# Substitutions in a minibinder against a GNAT family acetyltransferase

The target was an acetyltransferase (GNAT) family protein from Bacillota.

Target sequence: MVTLRKMNKSDVPILYNMAMRSFEPDYDKYGVYPPLLKTKTKSFLPPLMFGKVILADDKIIGGAFVVGIGKKGEIGAIFIDPIHQKKGYGQQIMLEIEKQYPKVRKWKLETPGDSFGLHRFYESLGYIKTGEMKDQKSGIVGFIYEKNL

Starting binder sequence: MLTVKELVEEFVEKVEEEKKKAGPFGKEMAAKLIRKTKALLKAYNGDDDEFLQRVIKVILNLSNEYAGEDDVPPLFILAELYMKKMMAASER

Computed backbone of the complex, before any changes:
Amino acid sequence: MVTLRKMNKSDVPILYNMAMRSFEPDYDKYGVYPPLLKTKTKSFLPPLMFGKVILADDKIIGGAFVVGIGKKGEIGAIFIDPIHQKKGYGQQIMLEIEKQYPKVRKWKLETPGDSFGLHRFYESLGYIKTGEMKDQKSGIVGFIYEKNL
Amino acid sequence: MLTVKELVEEFVEKVEEEKKKAGPFGKEMAAKLIRKTKALLKAYNGDDDEFLQRVIKVILNLSNEYAGEDDVPPLFILAELYMKKMMAASER
């Protein structure tokens, strides 16, 4: 059973290491980690007030950064430790986020434009590509996905 | 107890104070933050949820844009403090 709880400062060391492992393929491909990770301080760029710890059967498996206010939500990041990936948790995590923000009617997220597997995953959950953006610093193209509930 | 709108007004005042003592990147970030937030204040229509969403989006986008620059951490600290206050006020 997947649950989410508030991220605290004490969670950061374990979650940072999970995120580093989760984004290692991105580093191998692009030569940089996502802006989410502040590698000098081994911490996260987004404020922890938006951070969630993801648990499966009371075991920490990853984290997320989520902003939900009124009818609009944005998922800034989701990462799962590679040892817990490909076990069906992704769909459960996305549904649990929606459940914890019952007023939200539109969800938005961004994902790398060349991450074909992630595109199919979000589309299978009812997300639709609505745009593209280019990170001016890295030149990496991202796709914008939205879901209306 | 301050409303979401009043907290955003106070936040702008604190950013203006921080801008005066910031270095080049801090001044640039603060100027954008003030301009965009004042525009949202001018457009305020009484919908605190929509207003707060737009303010938080401005803050997070600028934080990402200026991440890693030397003189911006005081602005990040100020912004996190006020986002906490604004979110608490919106939940009352």

All structures and binding outcomes here came from computation, with no experimental measurement behind them.

## Helices 3 and 4 against the target's hydrophobic patch

Trial 1 made I56->M + L60->H in binder helix 3, where I56 had rested on target F50 and L60 on target P47 and F50. Owing to this pair, the predicted complex weakened greatly. No reliable pose emerged. A polar histidine may have suited this nonpolar surface poorly, though either substitution could have been responsible.

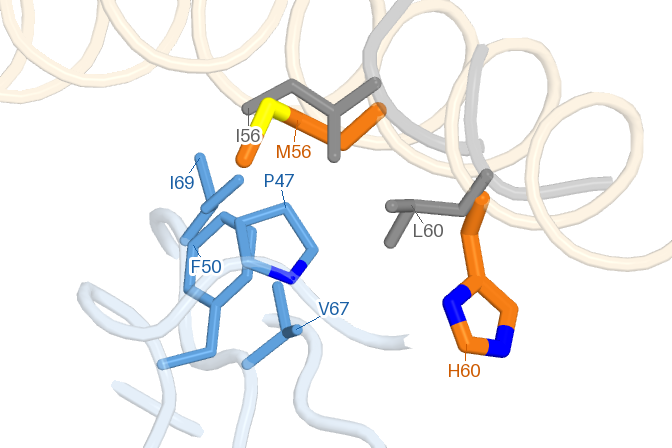
I56->M + L60->H, with old side chains in gray, new ones in orange, and target P47, F50, V67 and I69 in blue. Only one of the repeated predictions is pictured each time, with dashes for its possible hydrogen bonds; the text follows the consensus of the predictions, so the two can differ.

Trial 2 made E80->L + M83->F in helix 4, where E80 had touched target P47 and M83 had lain against target M49 and F50. Incorporating both was predicted to reduce affinity sharply. The binder could not be placed with confidence. Perhaps a rigid ring did not fit where methionine could bend, but its effect was not isolated.

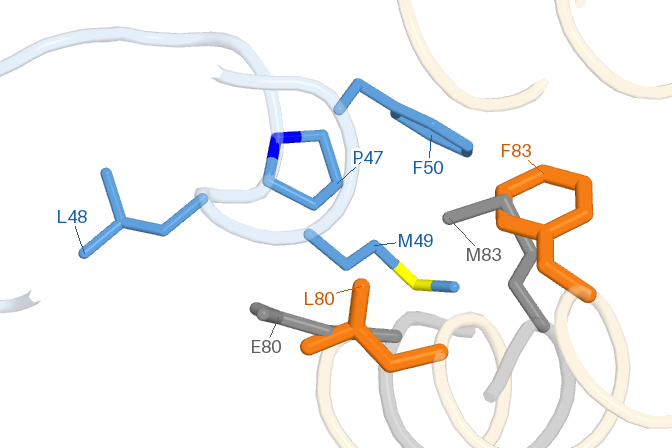
E80->L + M83->F near target P47, L48, M49 and F50.

Trial 3 tested M87->K in helix 4, replacing a methionine that touched target M49 and I69. If this substitution went ahead, the incumbent, still the starting design, was expected to be roughly matched as a binder. K87 contacted only I69, its long carbon stem probably standing in for methionine. M87 was retained.

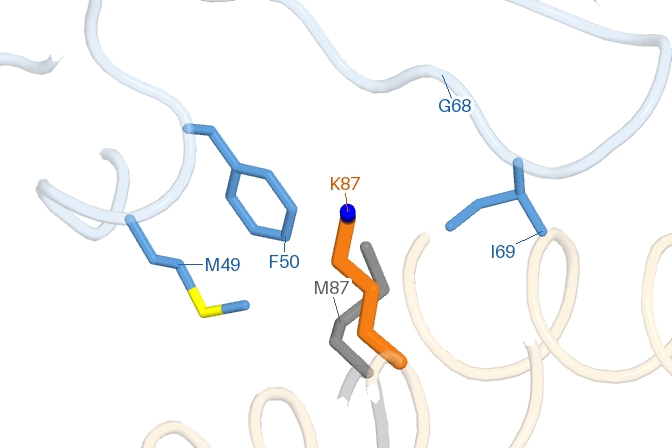
M87->K beside target M49, F50, G68 and I69.

Trial 4 combined D49->L + L60->V in helix 3. D49 had met target I69 and G70, and L60 target P47 and F50. Should both be made, the prediction ran, recognition of the target would deteriorate severely. There was no dependable pose to inspect. Valine may have been too short to replace leucine, or the loss of aspartate may have mattered.

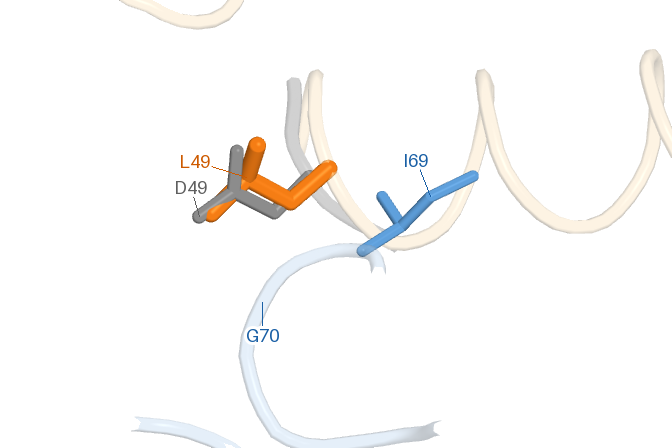
D49->L next to target I69 and G70.

Trial 5 introduced S63->M farther along helix 3, where serine had made no lasting contact with the target. Owing to this substitution, the modelled complex strengthened. M63 reached target P47, suggesting that a longer, nonpolar side chain could cover a part of the proline ring that serine left exposed. This variant became the incumbent.

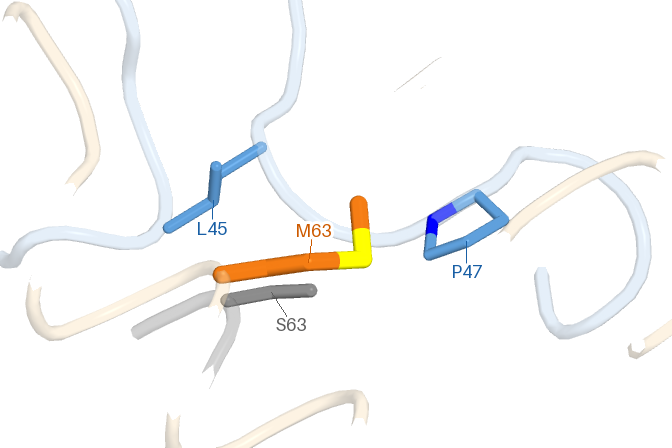
S63->M near target L45 and P47.

Trial 6 tested L52->Y at a helix 3 position that leaned on target I69. Incorporating tyrosine greatly reduced predicted affinity. Y52 still touched I69, but binder M87 no longer did. The ring and its polar hydroxyl may have disturbed the way the two helices enclosed this aliphatic side chain.

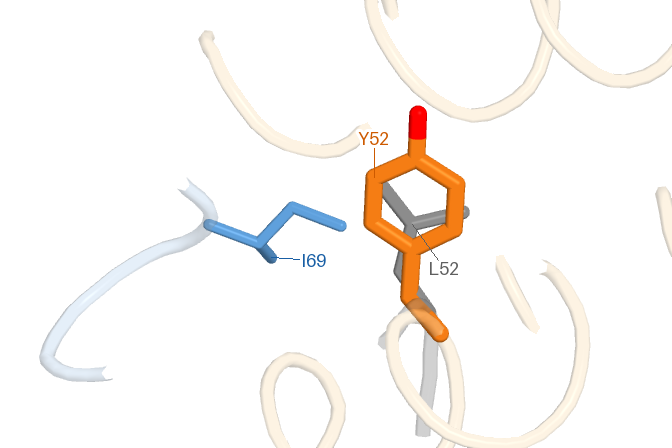
L52->Y beside target I69.

Trial 7 made A67->L in the loop after helix 3, where alanine had sat against target L45. If the change went ahead, the incumbent was expected to remain the better binder. L67 met target K38 instead. Binder N64 gained contact with target P35 and binder M83 with target P47, while binder I56 lost the contact it had with target I69 in the incumbent. Leucine was possibly too large for the spot beside L45 and shifted the interface.

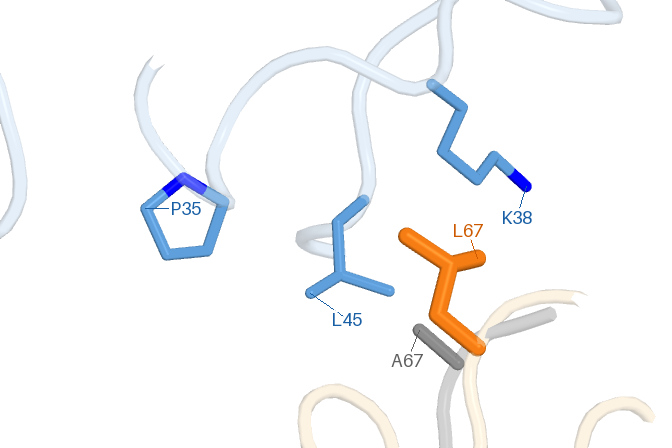
A67->L among target P35, K38 and L45.

Trial 8 placed L60->P within helix 3, replacing the leucine that spanned target P47 and F50. Should proline be introduced, recognition was predicted to deteriorate greatly. P60 touched only P47. Binder M83 moved from target F50 to P47, while binder D49 lost target G70 and binder E80 lost target P47. Proline lacks a backbone amide hydrogen, so it probably distorted the helix as well as shortening the side chain's reach.

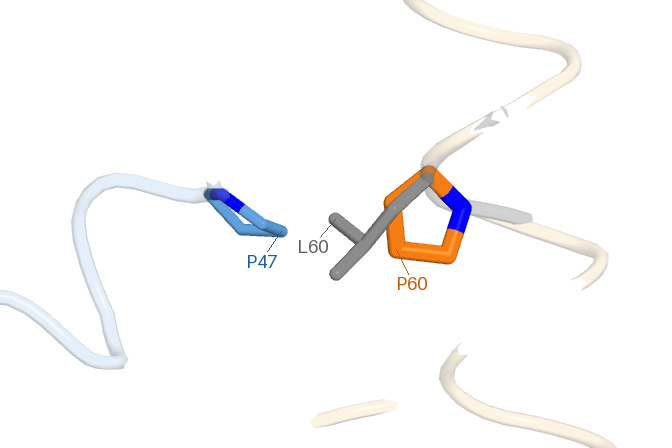
L60->P near target P47, with the old binder laid onto the new pose.

## Helix 3 along the target's strands

Trial 9 paired Q53->N + I56->V. In the incumbent, Q53 had rested against target K72 and I56 against target I69. Owing to these substitutions, the computed complex strengthened, and both were carried forward alongside M63. N53 touched I69 and hydrogen-bonded to its backbone, as Q53 had in the starting design, and V56 stayed on I69. Binder D49 lost target I69, and binder M87 lost target M49. The shorter side chains may have seated the helix more snugly against the strand, but neither could be credited alone.

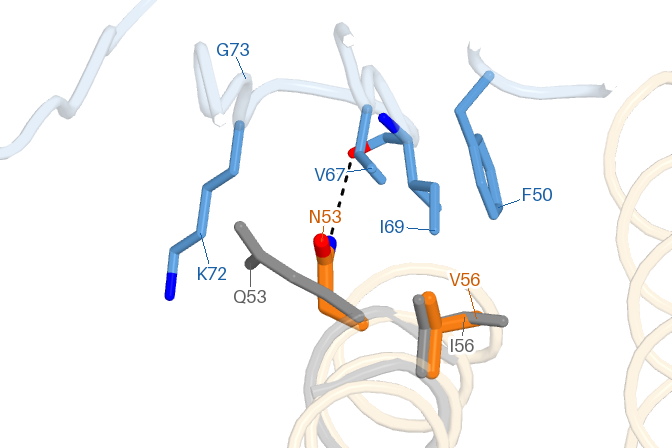
Q53->N + I56->V with target F50, V67, I69 and K72.

Trial 10 tested K57->N. The lysine had formed a salt bridge with target E74 while lying near the positive charge of target K108. Incorporating asparagine was predicted to reduce affinity. N57 only grazed E74, and binder N53 lost its hydrogen bond to target I69. The salt bridge was apparently worth more than any relief from repulsion by K108.

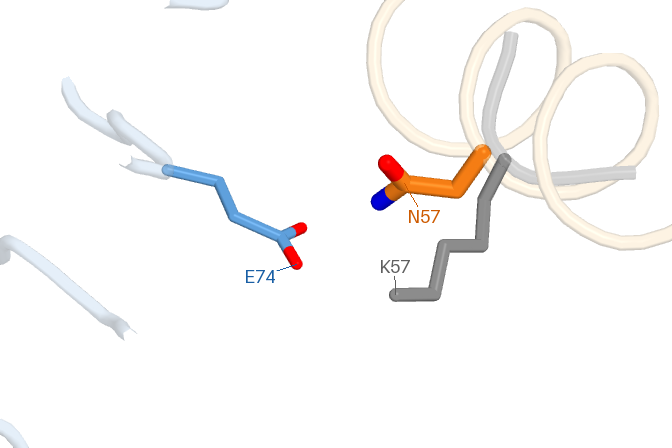
K57->N opposite target E74.

Trial 11 made V56->K, where valine had nestled against target I69. If this went ahead, the incumbent was predicted to be by far the better binder. No trustworthy pose was obtained. Lysine probably forced a charge into a nonpolar part of the interface, whereas at binder position 87 its tip might have reached water.

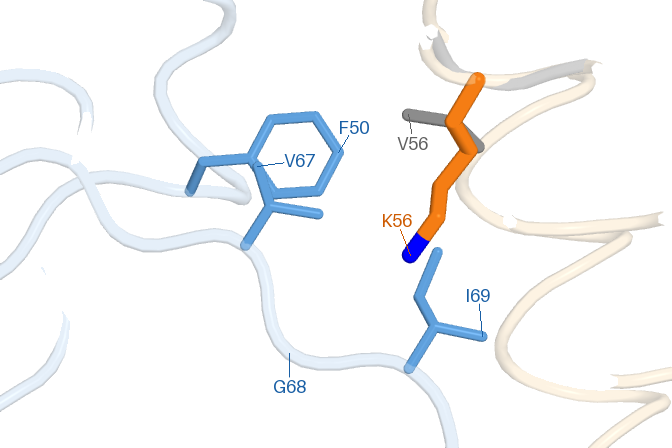
V56->K near target F50, V67, G68 and I69, with the variant laid onto the earlier design's pose.

## Contacts around target L45, P47 and I69

Trial 12 combined A67->W + E80->N. The loop alanine had touched target L45, and the helix 4 glutamate target P47. Should both be made, recognition was expected to deteriorate. W67 contacted target K38 as well as L45, and N80 remained on P47, so the contacts did not explain the decline. Bulk at position 67 may have been unwelcome, as with leucine, but position 80 could also have contributed.

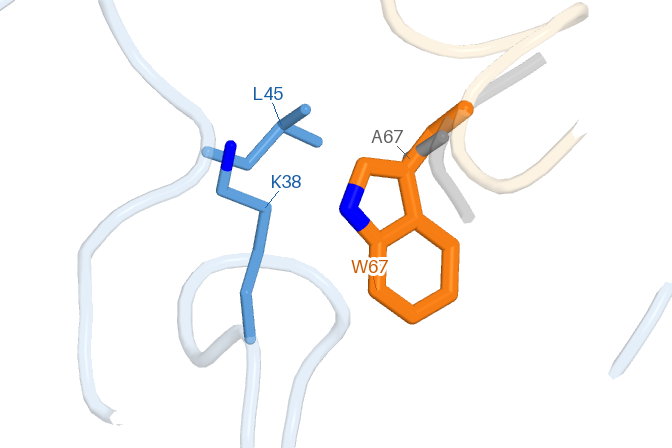
A67->W beside target K38 and L45.

Trial 13 tested N53->V in helix 3, where asparagine had touched target I69 and hydrogen-bonded to its backbone. Owing to this substitution, the predicted complex weakened sharply. V53 lay against target I69 and K72 without that bond. Valine has no polar side-chain group, and packing alone seemed a poor replacement for a bond to the strand.

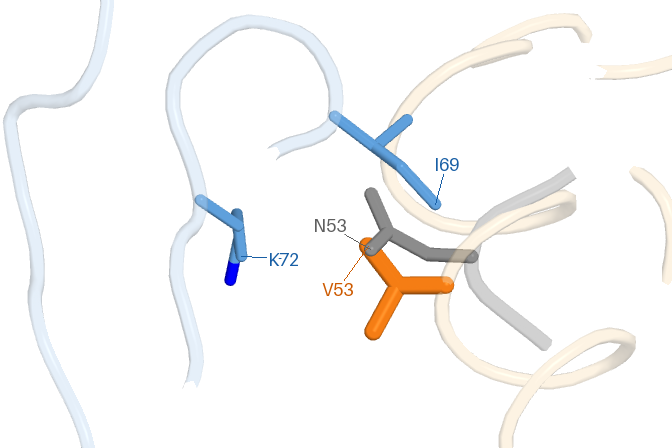
N53->V against target I69 and K72.

Trial 14 paired E65->D + E80->M. E65, in helix 3, had made a backbone hydrogen bond to target K137, and E80 had rested on target P47. Incorporating the pair greatly reduced computed affinity. Both interactions persisted, leaving the drop unexplained by contacts. Aspartate's weaker preference for helices and the loss of charge at position 80 were both possible causes.

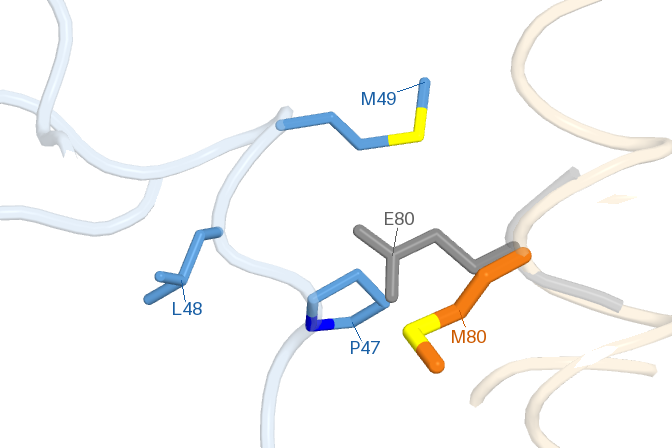
E80->M near target P47, L48 and M49.

Trial 15 made L52->F at the helix 3 leucine that bordered target I69. If phenylalanine went in, the incumbent was expected to be the better binder. F52 kept the I69 contact, and binder M87 regained target M49, so no lost contact accounted for the result. A flat ring probably fitted I69 less well than leucine did, and tyrosine's larger penalty may have reflected its hydroxyl.

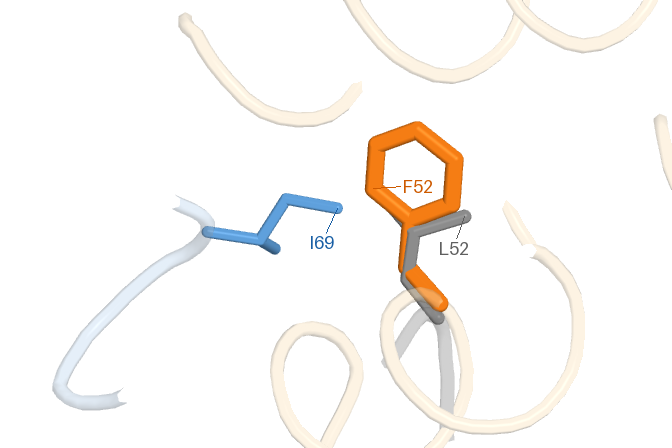
L52->F next to target I69.

Trial 16 combined L52->W + M63->F in helix 3, where L52 had touched target I69 and M63 target P47. Should both be made, modelled recognition would deteriorate. Each ring kept its predecessor's partner, while binder V56 gained target F50 and binder M87 gained target M49. However, binder K57 lost its salt bridge to target E74 and its proximity to target K108, and binder N64 left target L45. The bulkier pair may have displaced the helix.

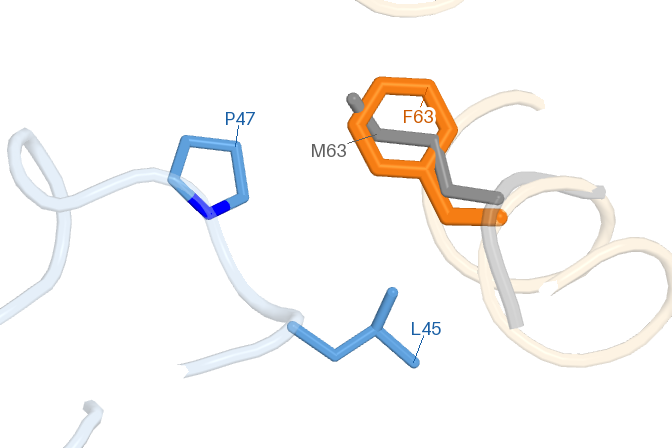
M63->F beside target L45 and P47.

Trial 17 made L60->H + E80->D. L60 in helix 3 had covered target P47 and F50, and E80 in helix 4 had also met P47. Owing to these substitutions, the predicted complex weakened greatly. H60 merely brushed target P46 and P47, and D80 scarcely reached target P47 and M49. A polar ring and a shorter acid together likely loosened the packing around P47.

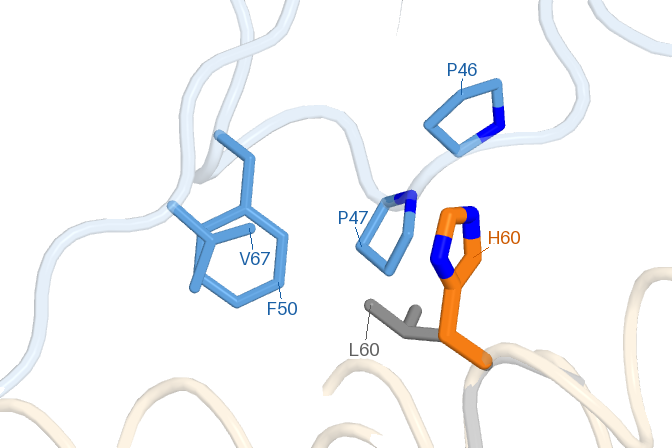
L60->H with target P46, P47, F50 and V67.

## The interface as a whole

The best design overall was the variant from trial 9, carrying Q53->N + I56->V + S63->M. It ranked far above the start, and its interface was predicted with confidence.

Final binder sequence: MLTVKELVEEFVEKVEEEKKKAGPFGKEMAAKLIRKTKALLKAYNGDDDEFLNRVVKVILNLMNEYAGEDDVPPLFILAELYMKKMMAASER

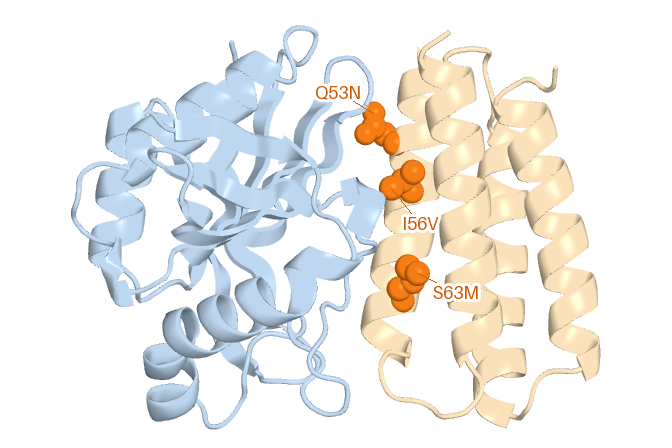
The whole final complex, with the target in pale blue, the binder in pale orange and the side chains that differ from the start as orange spheres.

The predictions favored a binder that covered the target's hydrophobic patch with aliphatic or methionine side chains. Binder L52 and V56 lay on target I69, L60 on target P47 and F50, M63 on target P47, and M83 on target M49 and F50. Methionine in place of serine at position 63 gave the only gain traceable to a single substitution. A small alanine suited position 67 beside target L45, while position 87 accepted methionine or lysine.

Beside that patch, the predictions favored polar residues with specific partners: N53 bonded to the backbone of target I69, and K57 paired with target E74. The final model also showed a salt bridge from binder E50 to target K72 and backbone hydrogen bonds from binder N64 and E65 to target K137, though their contributions were not isolated. Glutamate looked the safest choice at position 80, but it was only ever replaced alongside another residue.

The predictions argued against aromatic rings at position 52, lysine at 56, proline at 60, bulk at 67, and giving up the hydrogen bond at 53 or the salt bridge at 57. Histidine and valine at position 60 also looked best avoided, on the weaker evidence of paired substitutions.